# Shaping a minibinder against a Fis family regulator

The target was a Fis family transcriptional regulator from the Burkholderia cepacia complex.

Target sequence: MDPIRARALSLEHHLALVALRTGQPSVDIIARLFNAIGAARFLHEAAHGQETPEQSRFEQAWRVLLECSNRMREGRPAAMNEADLVDLQKLVLLHDEQMATTPVHQLLAARHRLGHWLDQVAQFDWPSDDPATPIERCR

Starting binder sequence: MRRTKREAREEFLELTDELVDRVARTGDSELFQFLVDRAREILEEAGLSPEEVEKAAEALFFTVPRAALRAEDERLE

All structures and changes in binding described here were predicted by computation, and none was confirmed by measurement.

## The binder's loops and first helix

Step 1 combined the binder mutations L48Y and L76D, and brought no gain and no loss in predicted binding. In the loop before the binder's third helix, L48 had rested on target F124, whereas the tyrosine lay against W126. Near the binder's C-terminus, aspartate exchanged L76's backbone hydrogen bond to target R5 for a salt bridge. Binder R66 also lost touch with target G115, so gains and losses may have cancelled. The starting design remained the parent sequence, the best so far and the basis for the next step.

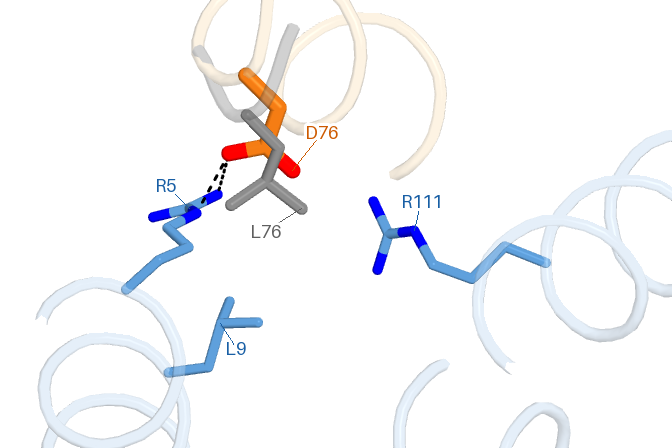
L76D is shown with target R5, L9 and R111; in the close-ups, the old side chain is gray, the new one orange and the target's residues blue. These views use one predicted model apiece and draw its polar contacts as dashes; the text follows the consensus of the predictions, so the two can differ.

Step 2, F12H, raised predicted affinity. The phenylalanine, in the binder's first helix, had made no lasting contact with the target. Histidine settled against target W126, and binder A8, a turn away, joined it. A smaller, more polar ring may have fitted better beside this tryptophan. F12H was carried into the parent sequence.

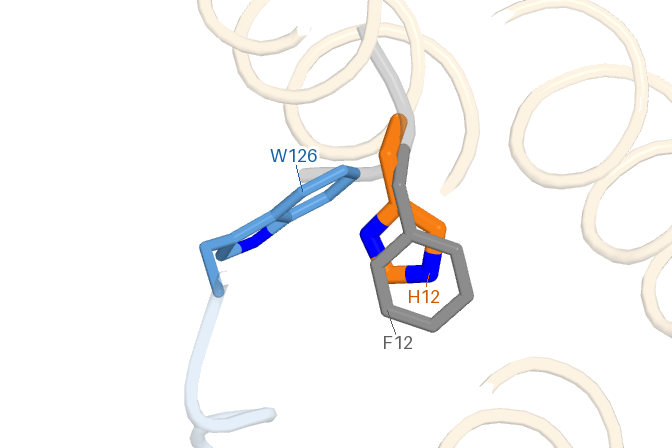
F12H is shown with target W126.

In step 3, the G27T/D73E variant's predicted affinity fell sharply, and no reliable bound arrangement emerged. Binder G27, in the loop after helix 1, had only grazed target S26, V27 and D28, while D73 in helix 3 had formed a salt bridge with target R111. Glycine allows backbone angles that threonine resists, so the loop may have been strained, but this step could not separate the mutations. Neither was kept.

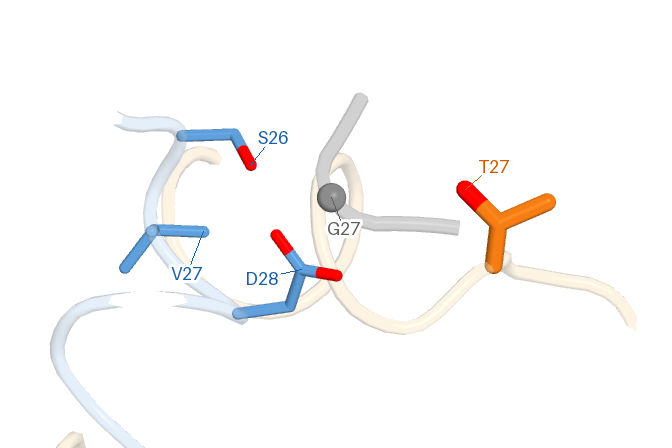
G27T is shown with target S26, V27 and D28, with the variant laid onto the earlier design's pose.

## The binder's third helix

Step 4 gave the R66G variant, which was predicted to bind worse and was dropped. Binder R66 had lain along target G115, L118 and D119, hydrogen bonding to the G115 backbone and pairing with the charge of D119. Glycine left only a faint touch on L118. The loss probably reflected both roles of arginine, a long stem for packing and a charged tip, and glycine also tends to weaken helices.

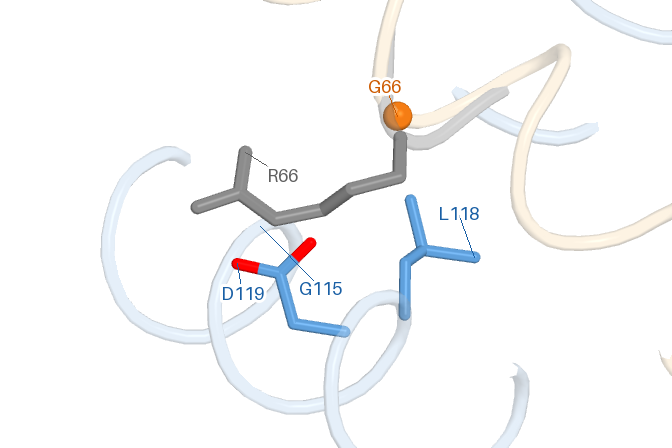
R66G is shown with target G115, L118 and D119.

Step 5, E72Q, left predicted affinity flat. Binder E72 had been attracted to target R111 but also sat near the negative charge of target E12. Neutral glutamine hydrogen bonded to both and touched target L9. Relief from repulsion apparently balanced the loss of the salt bridge, and the parent sequence stayed as it was.

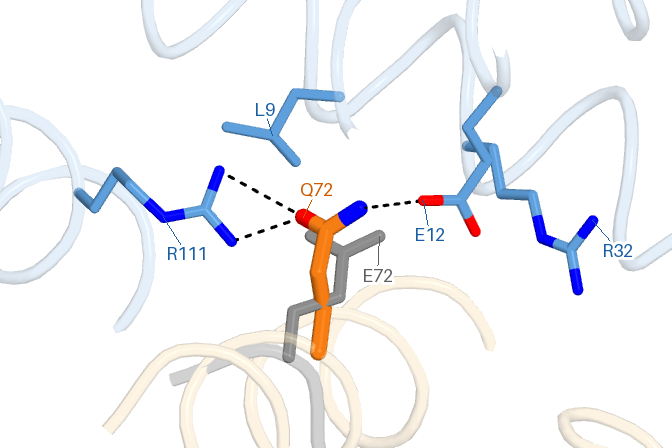
E72Q is shown with target L9, E12, R32 and R111.

In step 6, the T26G/L69H variant's predicted affinity dropped steeply, leaving no trustworthy model of the complex. Binder T26, at the end of helix 1, had scarcely reached target D28, but L69 had nestled against target N35, R111 and L114. A polar histidine may have been ill suited to that packed site, or glycine may have loosened the helix end. The pair was discarded.

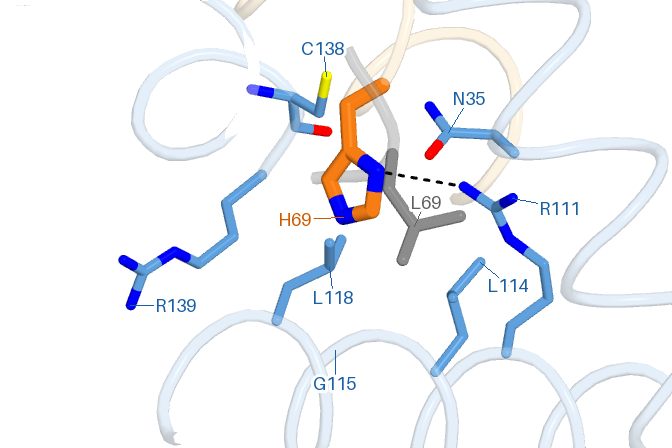
L69H is shown with target N35, R111, L114, G115, L118, C138 and R139.

Step 7 produced the D73E/R75T variant, another drop, as it was expected to bind worse. The longer glutamate hardly met target R111, so D73's salt bridge was gone. Binder R75 had made a backbone hydrogen bond to target R5 despite their like charges, and threonine also hydrogen bonded to R5. Farther away, binder H12 left target W126. Either lost contact could have contributed, and neither mutation could be singled out.

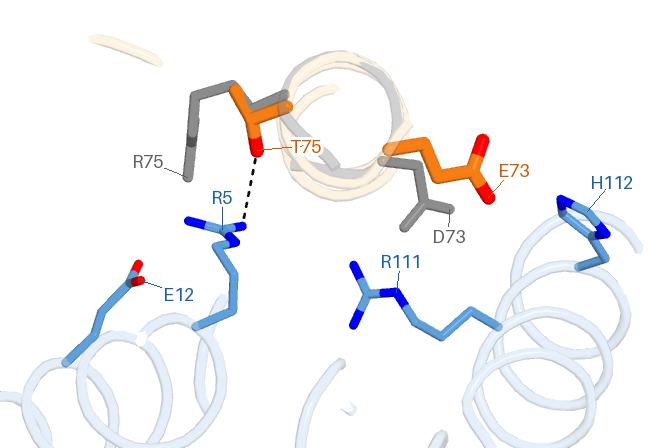
R75T and D73E are shown with target R5, E12, R111 and H112.

## Helix 2 and the two ends of the binder

Step 8, V36K, sent predicted affinity far down. Both valine and lysine, in the binder's second helix, leaned on target R73, but binder Q33 lost its hydrogen bond to that arginine's backbone. Valine offered a compact nonpolar surface, whereas lysine brought a positive charge to a spot where binder R40 already faced R73. Repulsion was a plausible cause, and V36 was retained.

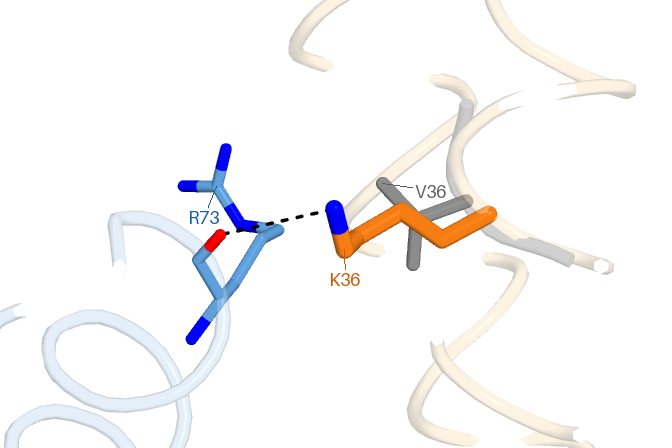
V36K is shown with target R73.

In step 9, the K5L/D73K variant's predicted affinity decreased greatly, and it could not be placed on the target with confidence. Binder K5 had lain against target P127 and D129, where leucine would offer nothing to the acidic side chain. D73K put a positive charge where a negative one had paired with target R111. Either change could have done the damage, and both were left behind.

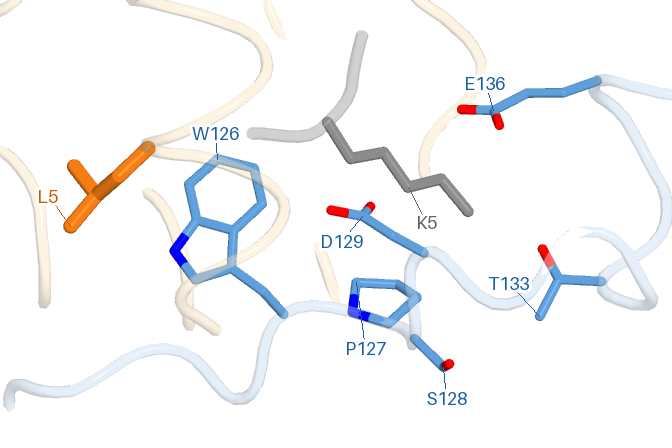
K5L is shown with target W126, P127, S128, D129, T133 and E136, with the variant laid onto the earlier design's pose.

Step 10 returned to helix 3 with the A56T/R66D variant, which was predicted to bind far worse and was dropped. It too lacked a dependable bound model. Binder A56 had sat against target F124, where branched threonine might have been crowded. Aspartate at 66 gave up arginine's reach and would have faced target D119 with a like charge. That reading agreed with R66G, although A56T may have shared the blame.

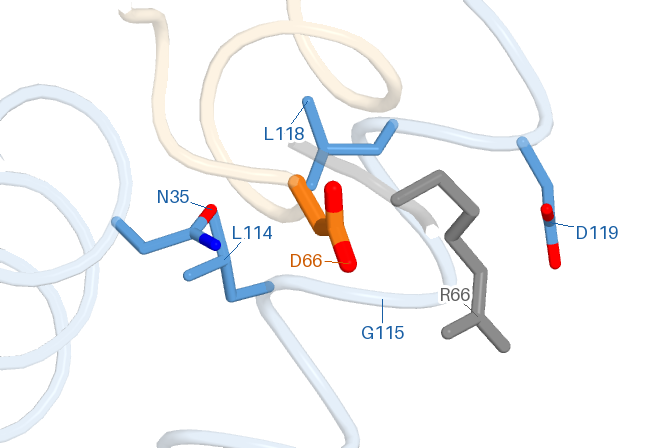
R66D is shown with target N35, L114, G115, L118 and D119, with the variant laid onto the earlier design's pose.

Step 11, F32L, lowered predicted affinity by a wide margin. Leucine in binder helix 2 still met target V27, as phenylalanine had, so the contacts did not explain the loss. The larger ring may have filled the space more fully or supported the binder's own fold. F32 stayed in the parent sequence.

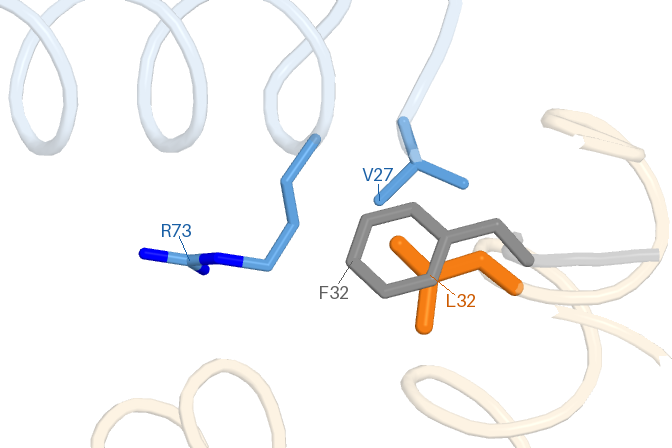
F32L is shown with target V27 and R73.

In step 12, the R75E variant's predicted affinity decreased. On paper the chemistry improved, since the like-charge encounter between binder R75 and target R5 became a salt bridge. However, the backbone hydrogen bond to R5 disappeared, as did the contacts of binder Q33 with target R73 and binder L48 with target P127. Glutamate may also have been unwelcome near target E12, R75's partner in the starting design. It was not adopted.

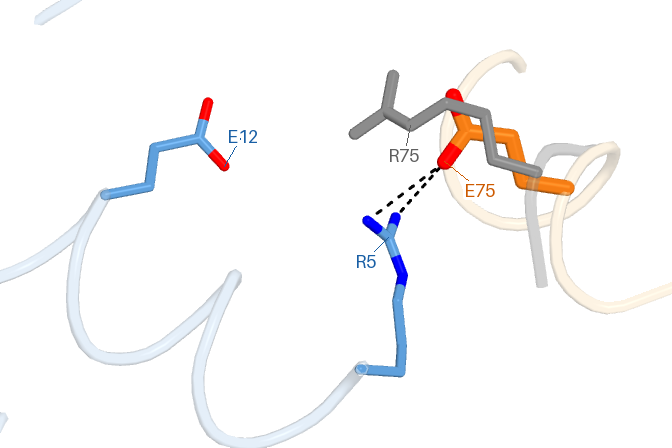
R75E is shown with target R5 and E12.

Step 13 gave the R75N variant, also predicted to bind worse and dropped. Asparagine removed the like charge beside target R5 but only brushed that residue, and binder Q33 again lost its bond to target R73. With acidic and neutral replacements both falling short, arginine's length or its charge near target E12 seemed to outweigh any repulsion from R5.

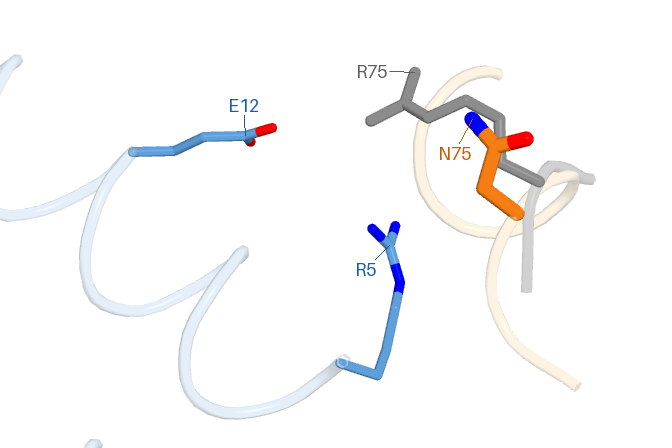
R75N is shown with target R5 and E12.

Step 14, R9H with R40F, cut predicted affinity severely. At binder position 9, histidine touched target W126 as arginine had. At 40, phenylalanine removed the like charge near target R73 but made little contact in return, and the binder's Q33 and L48 lost their holds on target R73 and P127. These modest shifts did not clearly account for so large a loss or assign it to one mutation. The parent sequence was unchanged.

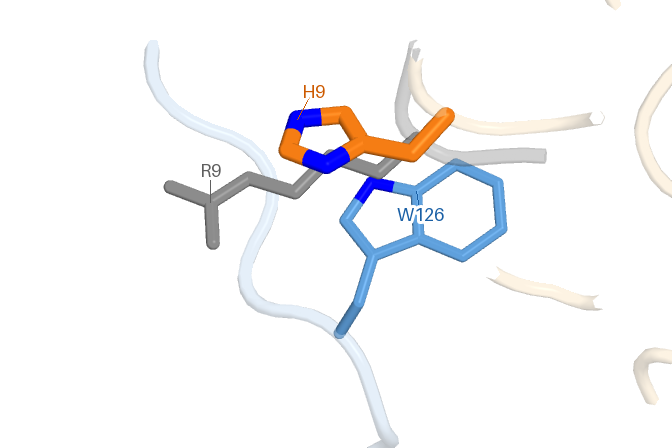
R9H is shown with target W126.

## The middle of helix 3 and its surroundings

In step 15, the P65A/L69F variant's predicted affinity increased. Phenylalanine at binder position 69 kept leucine's contacts with target N35, R111 and L114 and extended to G115 and L118. Alanine at 65 gave up proline's packing against target A31 and L118 but preserved the backbone hydrogen bond to N35. The ring plausibly covered more of the target's helix, while removing proline may have steadied the binder's own. The credit could not be divided, and both mutations entered the parent sequence.

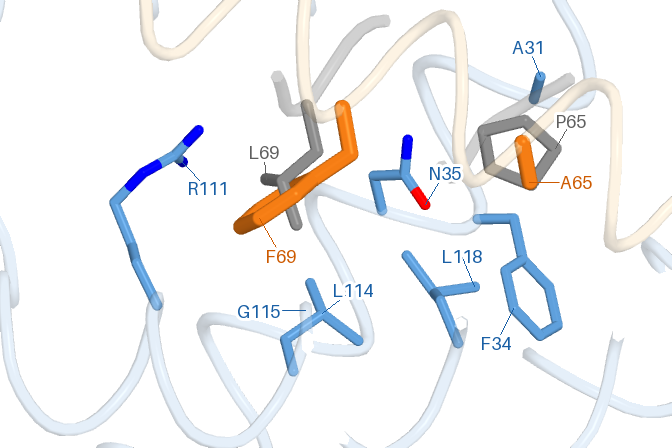
L69F and P65A are shown with target A31, F34, N35, R111, L114, G115 and L118.

Step 16 gave the R25L variant, with neither gain nor loss in predicted binding. Late in binder helix 1, arginine had barely reached target D28, and leucine merely skimmed D28 and R32. A salt bridge between binder E58 and target R73 vanished without evident cost. Position 25 seemed too peripheral to matter much, and R25 remained.

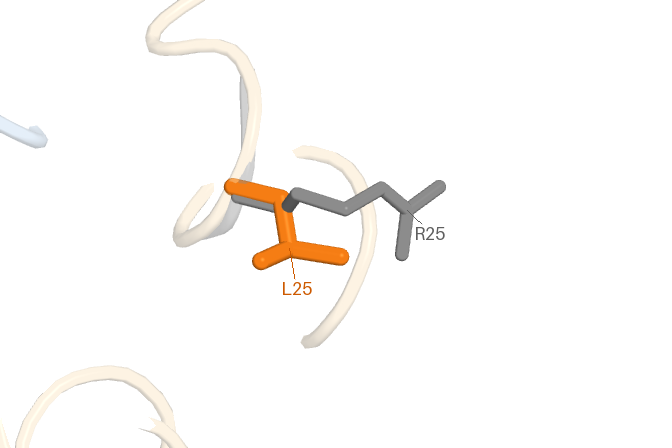
R25L is shown, with no target residue close enough to be drawn.

Step 17, V64R, pushed predicted affinity far lower. The arginine kept binder V64's contact with target V27 and added a salt bridge to D28. Elsewhere, binder A8, F32 and Q33 lost their contacts with target W126, M72 and R73, respectively. A long, charged side chain at this nonpolar spot may have shifted the binder, costing more than the salt bridge returned. It was rejected.

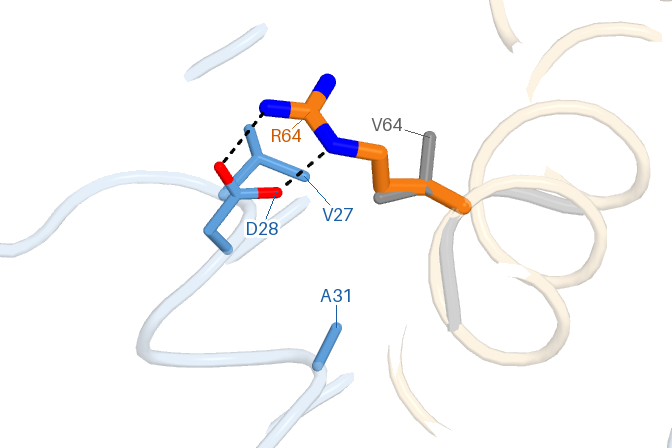
V64R is shown with target V27, D28 and A31.

In step 18, the A57L/A65V variant's predicted affinity rose. Binder A57 had hardly touched target R73, whereas leucine packed against it. Valine at 65 retained the backbone hydrogen bond to target N35 and reached A31, F34 and L118, restoring nonpolar contact without proline's helix-breaking tendency. Binder R66 also regained its hydrogen bond to target G115, though F61 drew away from target A31 and F34. Better filling of space was the likely explanation, but neither mutation was tried alone. Both joined the parent sequence.

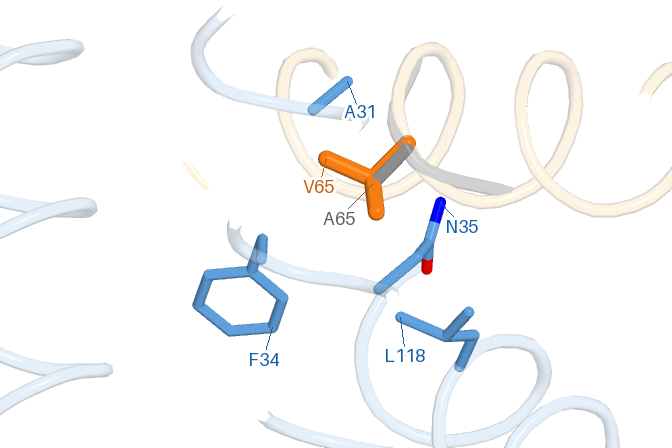
A65V is shown with target A31, F34, N35 and L118.

Step 19 gave the A68S/D73E variant, predicted to be no better and no worse. Serine at binder position 68, like alanine, only skirted target A31 and N35, now also grazing R32. This time glutamate at 73 kept the salt bridge to target R111, suggesting that either acid could serve in this background. Binder R70 gained a salt bridge to target D119 while R66 lost contact with G115. Neither mutation was carried forward.

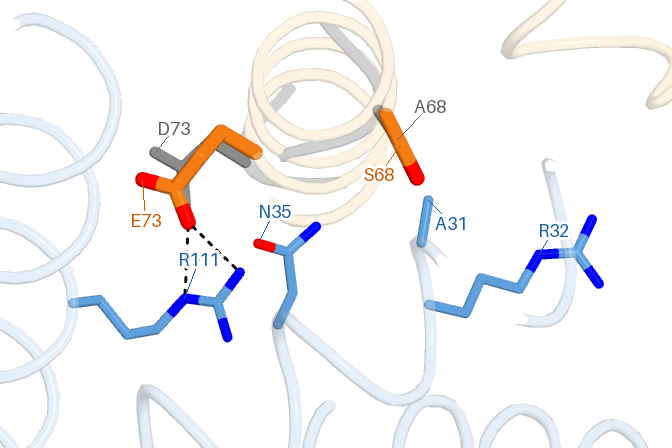
A68S and D73E are shown with target A31, R32, N35 and R111.

## The whole interface

The best design came from step 18 and differed from the start by F12H, A57L, P65V and L69F. It was predicted to bind far better than the starting design, with a confidently modelled interface.

Final binder sequence: MRRTKREAREEHLELTDELVDRVARTGDSELFQFLVDRAREILEEAGLSPEEVEKALEALFFTVVRAAFRAEDERLE

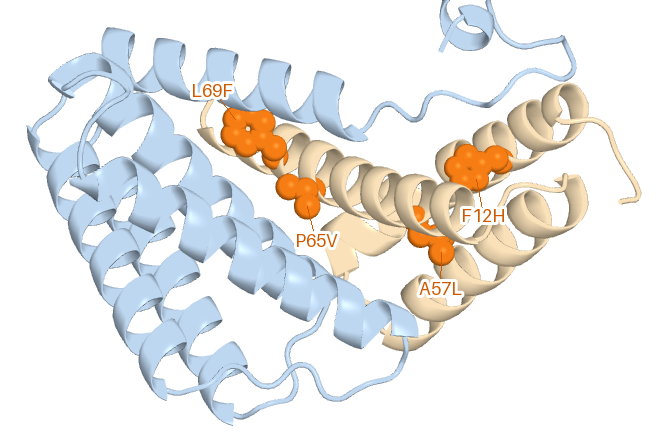
The whole final complex is shown with the target pale blue, the binder pale orange and the side chains that differ from the start as orange spheres.

The predictions favored a nonpolar face along binder helix 3. F61 and F62, never mutated, lay at its center, together covering target V27, I30, F34, L66, W117, V121 and A122. Around them, the best design had valine at 64 against target V27, valine at 65 against A31, F34 and L118, and an aromatic ring at 69 reaching L114 and L118. Target R73 was best met by nonpolar side chains at binder 36 and probably 57, with phenylalanine preferred to leucine at 32. At the target's F124–W126 loop, the models favored histidine at binder 12, alongside the existing R9, L48 and A56.

Among charged residues, the predictions favored arginine at binder 66 facing target D119, arginine at 75, and probably an acid at 73 facing target R111. Positions 25, 68 and 72 tolerated the changes tried. The predictions argued against positive charges at 36 or 64 and against shortening the side chains at 66 or 75. They also argued against trusting a new salt bridge alone, since those made by R75E and V64R came with lost contacts elsewhere and weaker predicted binding.